# Reading an Antibody Interface: Worked Problems on Queuine tRNA-Ribosyltransferase

The target is queuine tRNA-ribosyltransferase from an Oscillospiraceae bacterium, possibly one domain of it. Enzymes of this family swap a guanine in certain tRNAs for a modified base.

Target sequence: MPSRNARHGNLFTWNGIMNIMNAKYEKDPEPIDRHCGCPTCRSFSRAYIRHLFKAKEMLAMRLCVLHNLYFYNELMAKIRESIQNDSFDIFMESNVYRLGERI

The site is mostly greasy. Helices offer Met58, Met61, Val65, Leu69, Tyr72, Met76 and Ile79, and a strand adds Phe12. Positive charge comes from Arg62 on a helix and from Arg4 and Arg7 in the loop near the start of the chain.

The binder is an antibody Fv. H: marks its heavy chain and L: its light chain; residues without a prefix belong to the target. Numbering runs sequentially along each chain. Structures and binding effects alike are computed, the effects from how a structure prediction model scores each interface; nothing here is measured.

Starting binder: VH: QVQLQESGPGLVKPSETLSLTCTVSGYSFFFGISWNWIRQPFGKGLEWMGYIDDSGDTYFNPSLKNRVTISRDTSKNQFSLKLSSVTAADTAVYYCARSLLDDYFDYWGQGTTVTVSS VL: DIQMTQSPSSLSASVGDRVTITCRASQDVGIFLNWYQQKPGKAPKLLIYYIDLLQSGVPSRFSGSGSGTDYTFTISSLQPEDIATYFCQQSWEDPLTFGGGTKLEIK

Each trial changes the parent sequence, meaning the best design so far.

## L:tyrosine 50 to methionine, L:aspartate 52 to glutamine

Problem: Both residues sit in CDR-L2. Does the variant bind the target less well than the parent sequence?

Solution: Yes, far less well, by prediction. The parent sequence stays. In it, L:Tyr50 lies against Val65 and Leu69, while L:Asp52 forms a salt bridge with Arg62. The model places neither new residue reliably, so the contacts explain little. One likely factor is that glutamine, being neutral, cannot replace aspartate's charge.

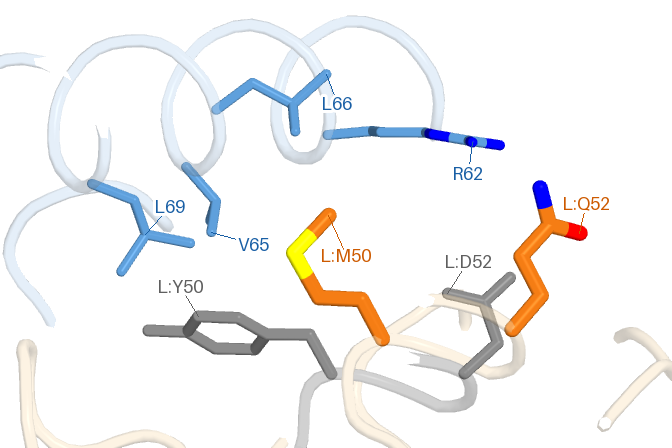
Close-up of L:Tyr50 to methionine and L:Asp52 to glutamine, with target residues Arg62, Val65, Leu66 and Leu69; the old side chain is gray, the new one orange and the target blue. Throughout, dashed lines are the polar contacts of just the one model drawn; the description keeps to bonds found in a majority of the models.

## H:tyrosine 59 to phenylalanine, H:aspartate 102 to asparagine

Problem: The first mutation is in CDR-H2, the second in CDR-H3. Does the pair compromise binding relative to the parent sequence?

Solution: No, the predicted binding roughly matches it, and the parent sequence is kept. H:Tyr59 only grazes Met1, and phenylalanine settles against it more firmly. H:Asp102 lies loosely near Arg4; asparagine sits just as loosely near Asn5 and Arg7. Probably neither original side chain contributes much.

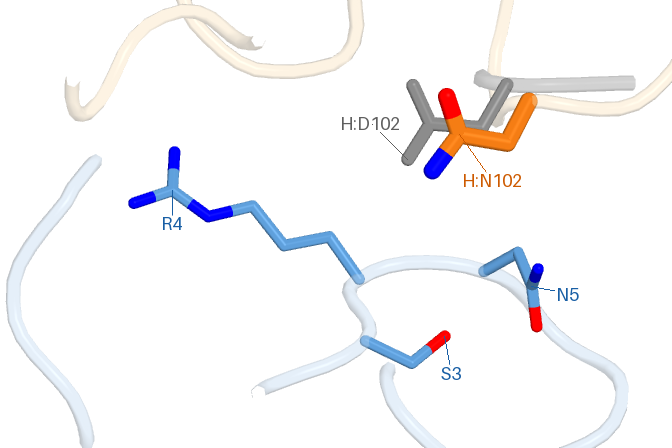
Close-up of H:Asp102 to asparagine, with target residues Ser3, Arg4 and Asn5.

## L:isoleucine 31 to glutamate, L:phenylalanine 32 to tyrosine

Problem: These neighbors are in CDR-L1. Estimate whether the pair improves, impairs or maintains binding.

Solution: It likely impairs binding, and severely; the parent sequence stands. L:Ile31 nestles among Met58, Met61, Arg62 and Val65, and L:Phe32 touches Arg7 and Val65. Neither replacement is placed reliably. A plausible reason is that glutamate brings charge into a largely greasy pocket, though the pair cannot be separated.

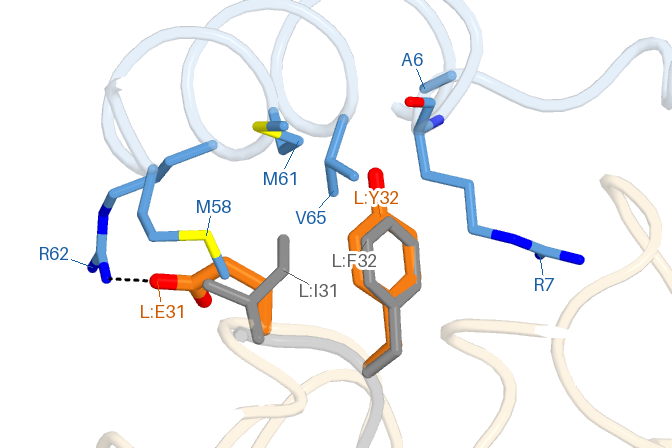
Close-up of L:Ile31 to glutamate and L:Phe32 to tyrosine, with target residues Ala6, Arg7, Met58, Met61, Arg62 and Val65.

## L:leucine 96 to glycine

Problem: Position 96 is in CDR-L3. Would this mutation tighten or loosen the grip on the target?

Solution: Neither, likely; the prediction is about level, and the parent sequence remains. Leucine makes no lasting contact with the target, and neither does glycine, so there is probably little to lose. Elsewhere, L:Trp92 gains Met61 while H:Ile33 loses Tyr72.

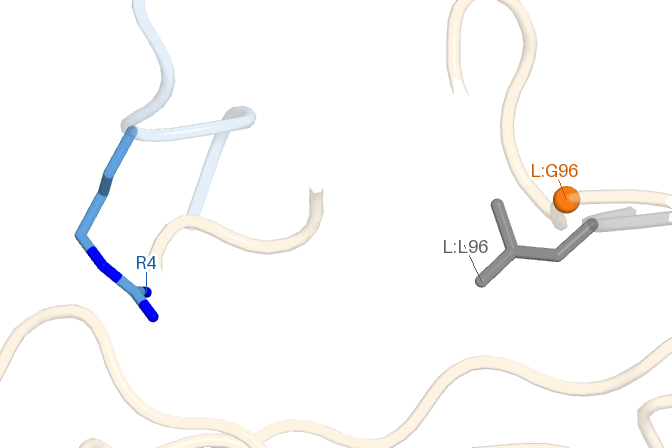
Close-up of L:Leu96 to glycine, with target residue Arg4.

## L:tyrosine 50 to valine, L:serine 91 to glutamate

Problem: One mutation is in CDR-L2, the other in CDR-L3. Tell me if the pair compromises binding.

Solution: Yes, predicted binding is compromised, and the parent sequence is retained. L:Tyr50 spans Val65 and Leu69; the smaller valine keeps only Val65. At position 91 the backbone hydrogen bond to Arg7 survives. Lost reach at position 50 may matter, but L:Ile31 also loses Met58, and the two mutations are not tested apart.

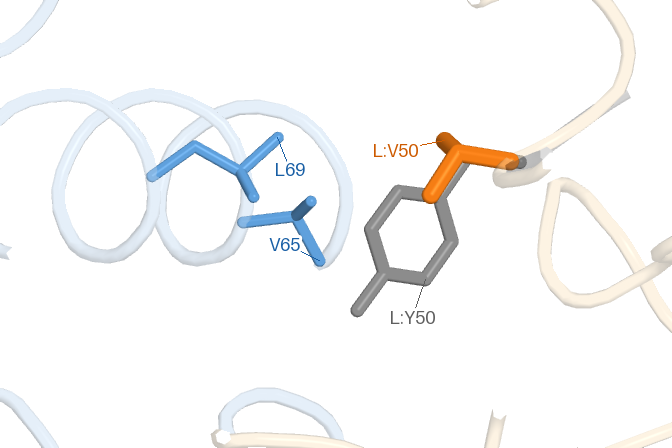
Close-up of L:Tyr50 to valine, with target residues Val65 and Leu69.

## H:glycine 32 to leucine, H:tyrosine 104 to isoleucine

Problem: The first residue is in CDR-H1, the second in CDR-H3. Predict the consequence for target engagement.

Solution: Probably stronger engagement, so this variant becomes the parent sequence. H:Gly32 has no lasting contact, whereas leucine fits against Phe12 and Tyr72. Position 104 merely brushes Leu69 before and after. The new greasy side chain plausibly helps, even though some neighboring contacts disappear, but the pair shares the credit.

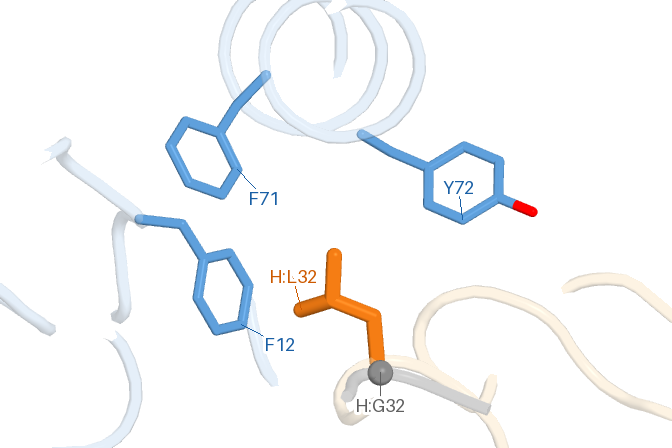
Close-up of H:Gly32 to leucine, with target residues Phe12, Phe71 and Tyr72.

## H:phenylalanine 31 to isoleucine, H:aspartate 54 to tyrosine

Problem: The mutations fall in CDR-H1 and CDR-H2. Does the variant bind the target less well than the parent sequence?

Solution: No, it is predicted to bind better, and it becomes the new parent sequence. H:Phe31 touches Phe12, Leu75 and Leu99; isoleucine keeps Phe12 and Leu99. H:Asp54 touches nothing steadily, while tyrosine reaches Gly100 lightly. H:Leu101 also regains Phe12. Isoleucine may simply be a better size here, but the gain belongs to the pair.

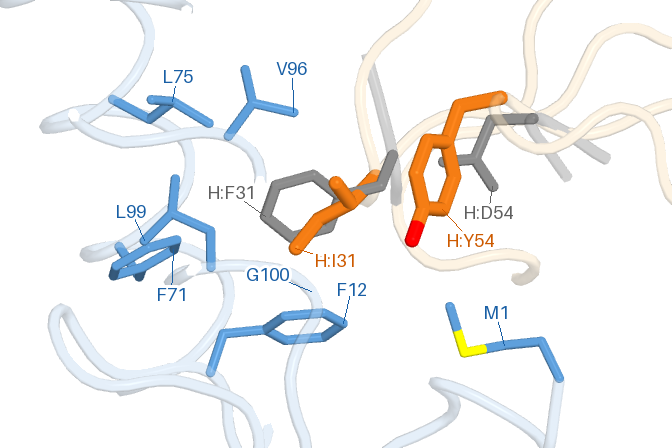
Close-up of H:Phe31 to isoleucine and H:Asp54 to tyrosine, with target residues Met1, Phe12, Phe71, Leu75, Val96, Leu99 and Gly100.

## H:phenylalanine 30 to isoleucine

Problem: Position 30 is in CDR-H1. Does this mutation compromise binding relative to the parent sequence?

Solution: No, it is a predicted improvement, and the parent sequence now carries it. Phenylalanine rests on Ile79 and Met92; isoleucine rests on Met76 and Ile79. As the only mutation, it earns the credit. A compact greasy side chain probably suits this patch better than a bulky ring.

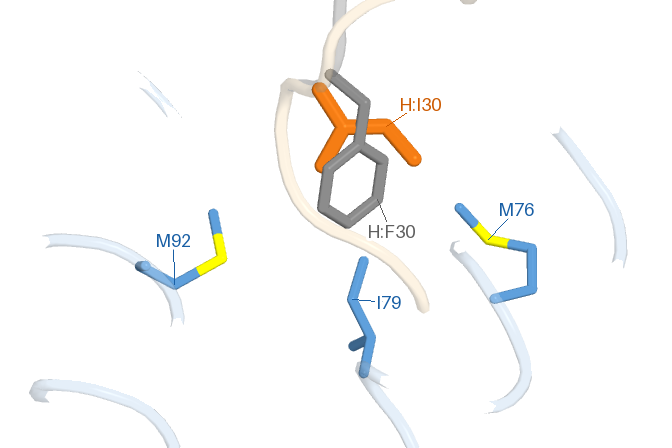
Close-up of H:Phe30 to isoleucine, with target residues Met76, Ile79 and Met92.

## H:leucine 32 to glycine, L:isoleucine 51 to alanine

Problem: The first mutation is in CDR-H1, the second in CDR-L2. Estimate whether the pair improves, impairs or maintains binding.

Solution: It likely impairs binding, so the parent sequence holds. H:Leu32 now contacts Phe12, Phe71 and Tyr72; glycine, lacking a side chain, leaves only a faint touch on Phe12. L:Ile51 loses slight contacts with Met58 and Arg62. The larger loss at position 32 is the likelier cause, though not an isolated one.

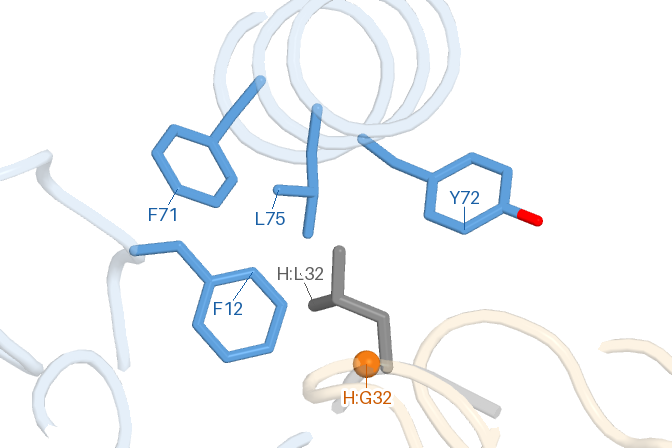
Close-up of H:Leu32 to glycine, with target residues Phe12, Phe71, Tyr72 and Leu75.

## L:isoleucine 31 to leucine, L:aspartate 52 to glutamate

Problem: The residues are in CDR-L1 and CDR-L2. Would the pair tighten or loosen the grip on the target?

Solution: Loosen it, by prediction; the parent sequence is unchanged. Leucine keeps Arg62 and Val65 but gives up Met58 and Met61. Glutamate preserves the salt bridge with Arg62. Leucine's different branching may fit the pocket less well, but the longer acid could also contribute.

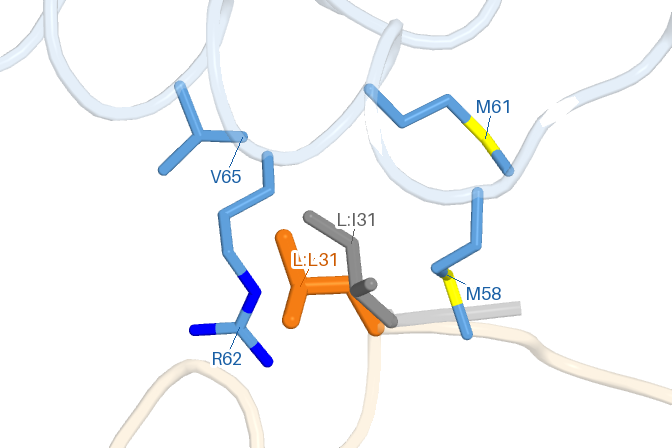
Close-up of L:Ile31 to leucine, with target residues Met58, Met61, Arg62 and Val65.

## H:aspartate 53 to glutamate

Problem: Position 53 is in CDR-H2. Tell me if this mutation compromises binding.

Solution: No, predicted binding is essentially intact, and the parent sequence stays in place. Aspartate forms a salt bridge with Arg4, and so does glutamate. Keeping the negative charge probably matters more here than the extra length.

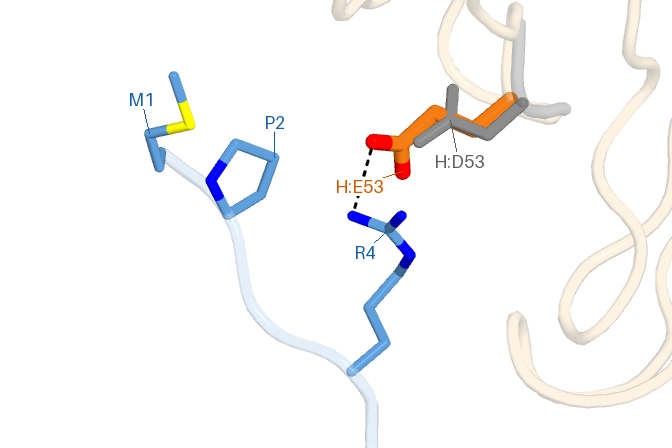
Close-up of H:Asp53 to glutamate, with target residues Met1, Pro2 and Arg4.

## H:tyrosine 59 to serine

Problem: This CDR-H2 position is revisited, now alone. Predict the consequence for target engagement.

Solution: Probably no real change, and the parent sequence is kept. Neither tyrosine nor serine holds a steady contact with the target, so the aromatic ring seems dispensable.

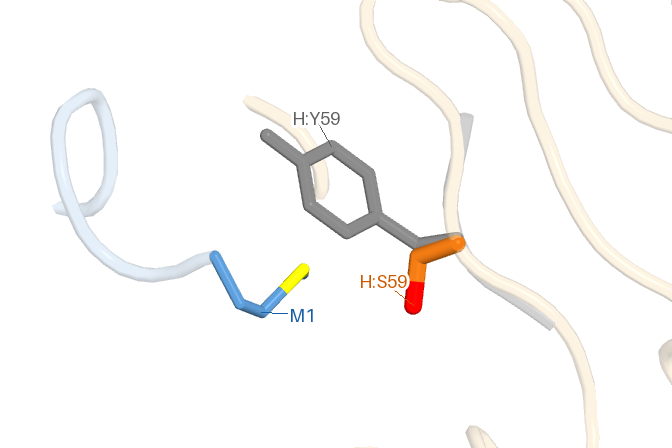
Close-up of H:Tyr59 to serine, with target residue Met1.

## L:isoleucine 31 to tryptophan, L:tyrosine 50 to methionine

Problem: The mutations are in CDR-L1 and CDR-L2. Does the variant bind the target less well than the parent sequence?

Solution: Yes, far less well, by prediction, and the parent sequence survives. Tryptophan keeps Met58 and Arg62 but loses Met61 and Val65. Methionine keeps Val65, loses Leu69 and gains Arg62, partly through a backbone hydrogen bond. Tryptophan may be too bulky for this pocket, but the mutations arrive together.

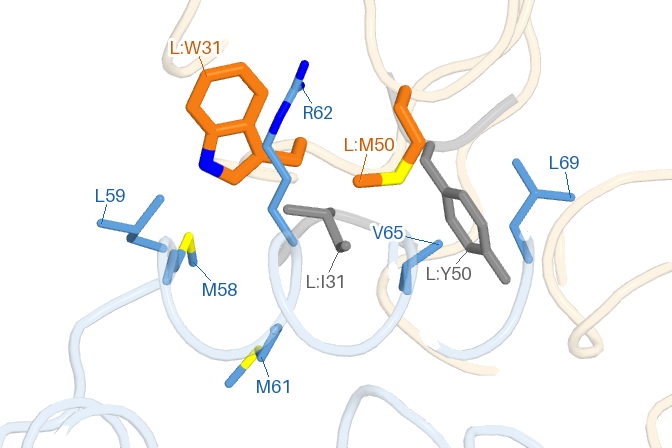
Close-up of L:Ile31 to tryptophan and L:Tyr50 to methionine, with target residues Met58, Leu59, Met61, Arg62, Val65 and Leu69.

## H:isoleucine 30 to serine, L:glutamate 93 to lysine

Problem: The first mutation is in CDR-H1, the second in CDR-L3. Does the pair compromise binding relative to the parent sequence?

Solution: Yes, the prediction is worse, and the parent sequence remains. H:Ile30 loses Met76 and Ile79 when it becomes serine, which is small and polar. H:Phe29 shifts onto Leu75, Ile79 and Met92, apparently without making up the difference. L:Glu93 only skims Arg7, and lysine holds nothing; its positive charge may also be unwelcome there.

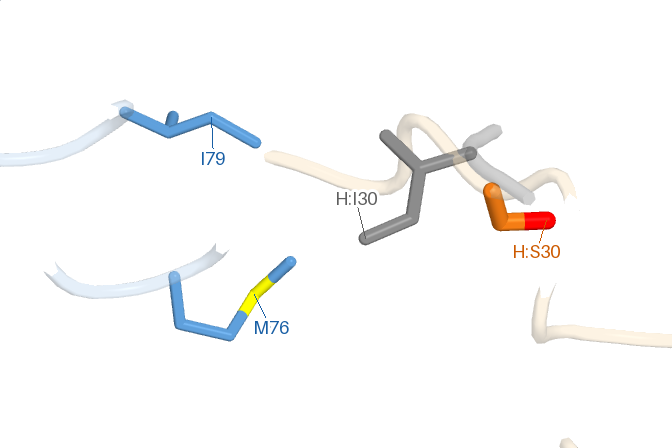
Close-up of H:Ile30 to serine, with target residues Met76 and Ile79.

## H:tyrosine 59 to leucine, H:leucine 100 to phenylalanine

Problem: The residues are in CDR-H2 and CDR-H3. Estimate whether the pair improves, impairs or maintains binding.

Solution: It likely impairs binding badly; the parent sequence stands. Position 59 has no steady contact before or after. H:Leu100 touches Tyr72, and phenylalanine keeps that and adds Leu69. The contacts therefore do not explain the drop.

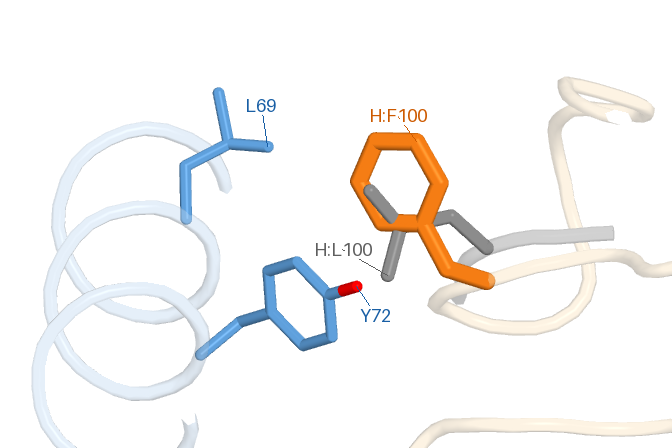
Close-up of H:Leu100 to phenylalanine, with target residues Leu69 and Tyr72.

## H:leucine 101 to valine, H:aspartate 102 to glycine

Problem: Both residues are in CDR-H3. Would the pair tighten or loosen the grip on the target?

Solution: Loosen it greatly, by prediction, leaving the parent sequence as it was. H:Leu101 reaches Phe12, Asn68 and Leu69; the shorter valine keeps only Leu69. Glycine drops a faint contact with Arg4. Lost greasy reach at position 101 is a likely contributor, though glycine may also loosen the loop.

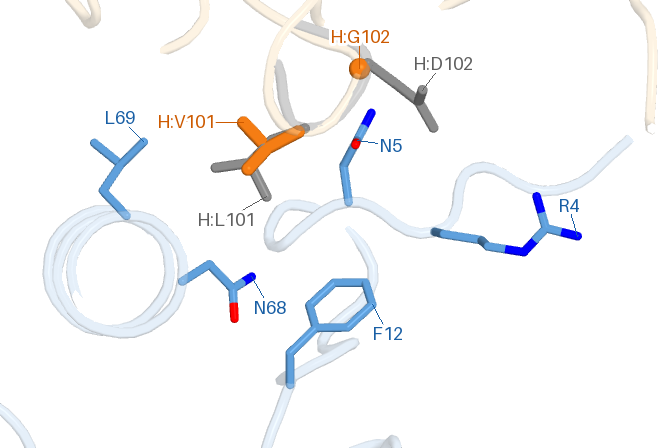
Close-up of H:Leu101 to valine and H:Asp102 to glycine, with target residues Arg4, Asn5, Phe12, Asn68 and Leu69.

## H:tyrosine 54 to serine, L:isoleucine 31 to serine

Problem: The mutations are in CDR-H2 and CDR-L1. Tell me if the pair compromises binding.

Solution: Yes, predicted binding is compromised, and the parent sequence holds. L:Ser31 gains a hydrogen bond to Arg62 but loses Met58, Met61 and Val65. H:Tyr54 gives up light touches on Arg4 and Gly100. A small polar side chain probably cannot fill the greasy pocket, though both changes may count.

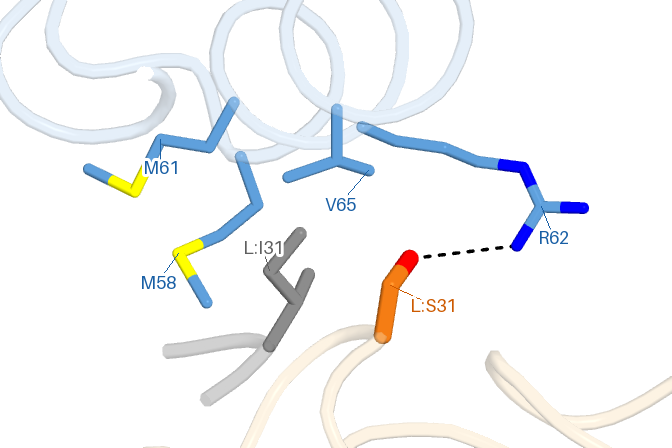
Close-up of L:Ile31 to serine, with target residues Met58, Met61, Arg62 and Val65.

## H:tyrosine 54 to threonine, L:tryptophan 92 to tyrosine

Problem: The residues are in CDR-H2 and CDR-L3. Predict the consequence for target engagement.

Solution: Probably weaker engagement, so the parent sequence is retained. L:Tyr92 keeps the backbone hydrogen bond and side-chain contact with Arg7 but loses Met61, perhaps because its ring is smaller. H:Thr54 loses the light contacts with Arg4 and Gly100. The pair leaves the cause shared.

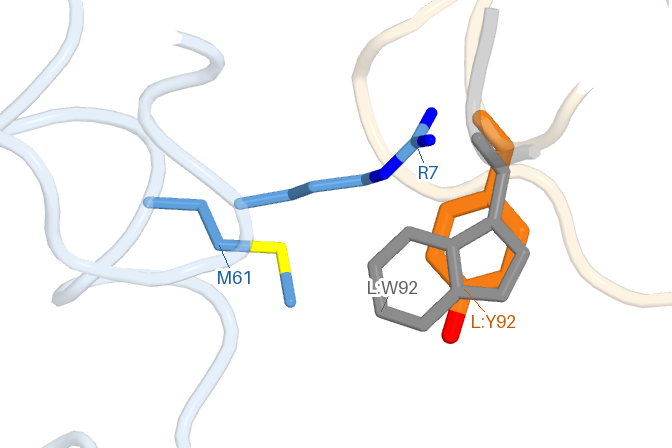
Close-up of L:Trp92 to tyrosine, with target residues Arg7 and Met61.

## The resulting design

The best design carries H:phenylalanine 30 to isoleucine, H:phenylalanine 31 to isoleucine, H:glycine 32 to leucine, H:aspartate 54 to tyrosine and H:tyrosine 104 to isoleucine. It is predicted to bind far better than the starting binder, with moderate confidence in its modelled interface.

Best binder: VH: QVQLQESGPGLVKPSETLSLTCTVSGYSFIILISWNWIRQPFGKGLEWMGYIDYSGDTYFNPSLKNRVTISRDTSKNQFSLKLSSVTAADTAVYYCARSLLDDIFDYWGQGTTVTVSS VL: DIQMTQSPSSLSASVGDRVTITCRASQDVGIFLNWYQQKPGKAPKLLIYYIDLLQSGVPSRFSGSGSGTDYTFTISSLQPEDIATYFCQQSWEDPLTFGGGTKLEIK

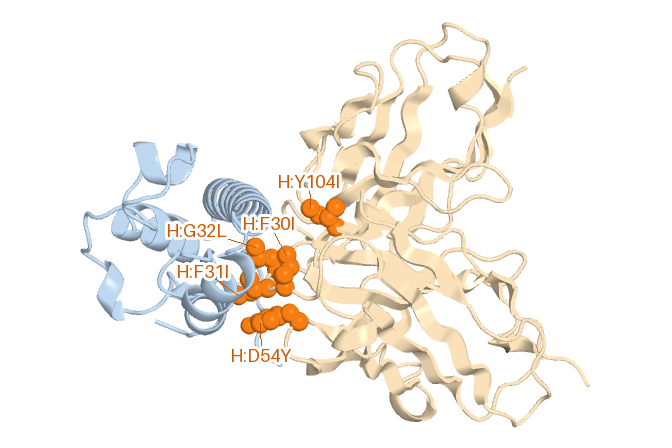
The whole complex, with the target pale blue, the binder pale orange and the side chains that differ from the start shown as orange spheres.

## What this target wants from a binder

The predictions favor a greasy CDR-H1: isoleucine at H:30 and H:31 and leucine at H:32, facing Phe12, Tyr72, Met76, Ile79 and Leu99. Only the move to isoleucine at H:30 is isolated as a gain. In CDR-H3, they favor keeping leucine at H:100 and H:101, although both were changed only alongside other residues.

On the light chain, isoleucine at L:31 suits the pocket around Met58, Met61 and Val65. Glutamate, leucine, tryptophan and serine all fare worse there, always with a partner mutation. Tyrosine at L:50 and tryptophan at L:92 also look worth keeping, with the same doubt.

Acids suit the arginines. H:53 accepts aspartate or glutamate opposite Arg4. Aspartate at L:52 pairs with Arg62, and losing its charge looks risky.

H:59 tolerates phenylalanine or serine, and L:96 tolerates glycine, so these positions offer freedom but little predicted gain. What to avoid is charge or small polar groups in the greasy pockets, and the assumption that more contacts mean tighter binding: phenylalanine at H:100 adds one in a variant that is predicted to do far worse.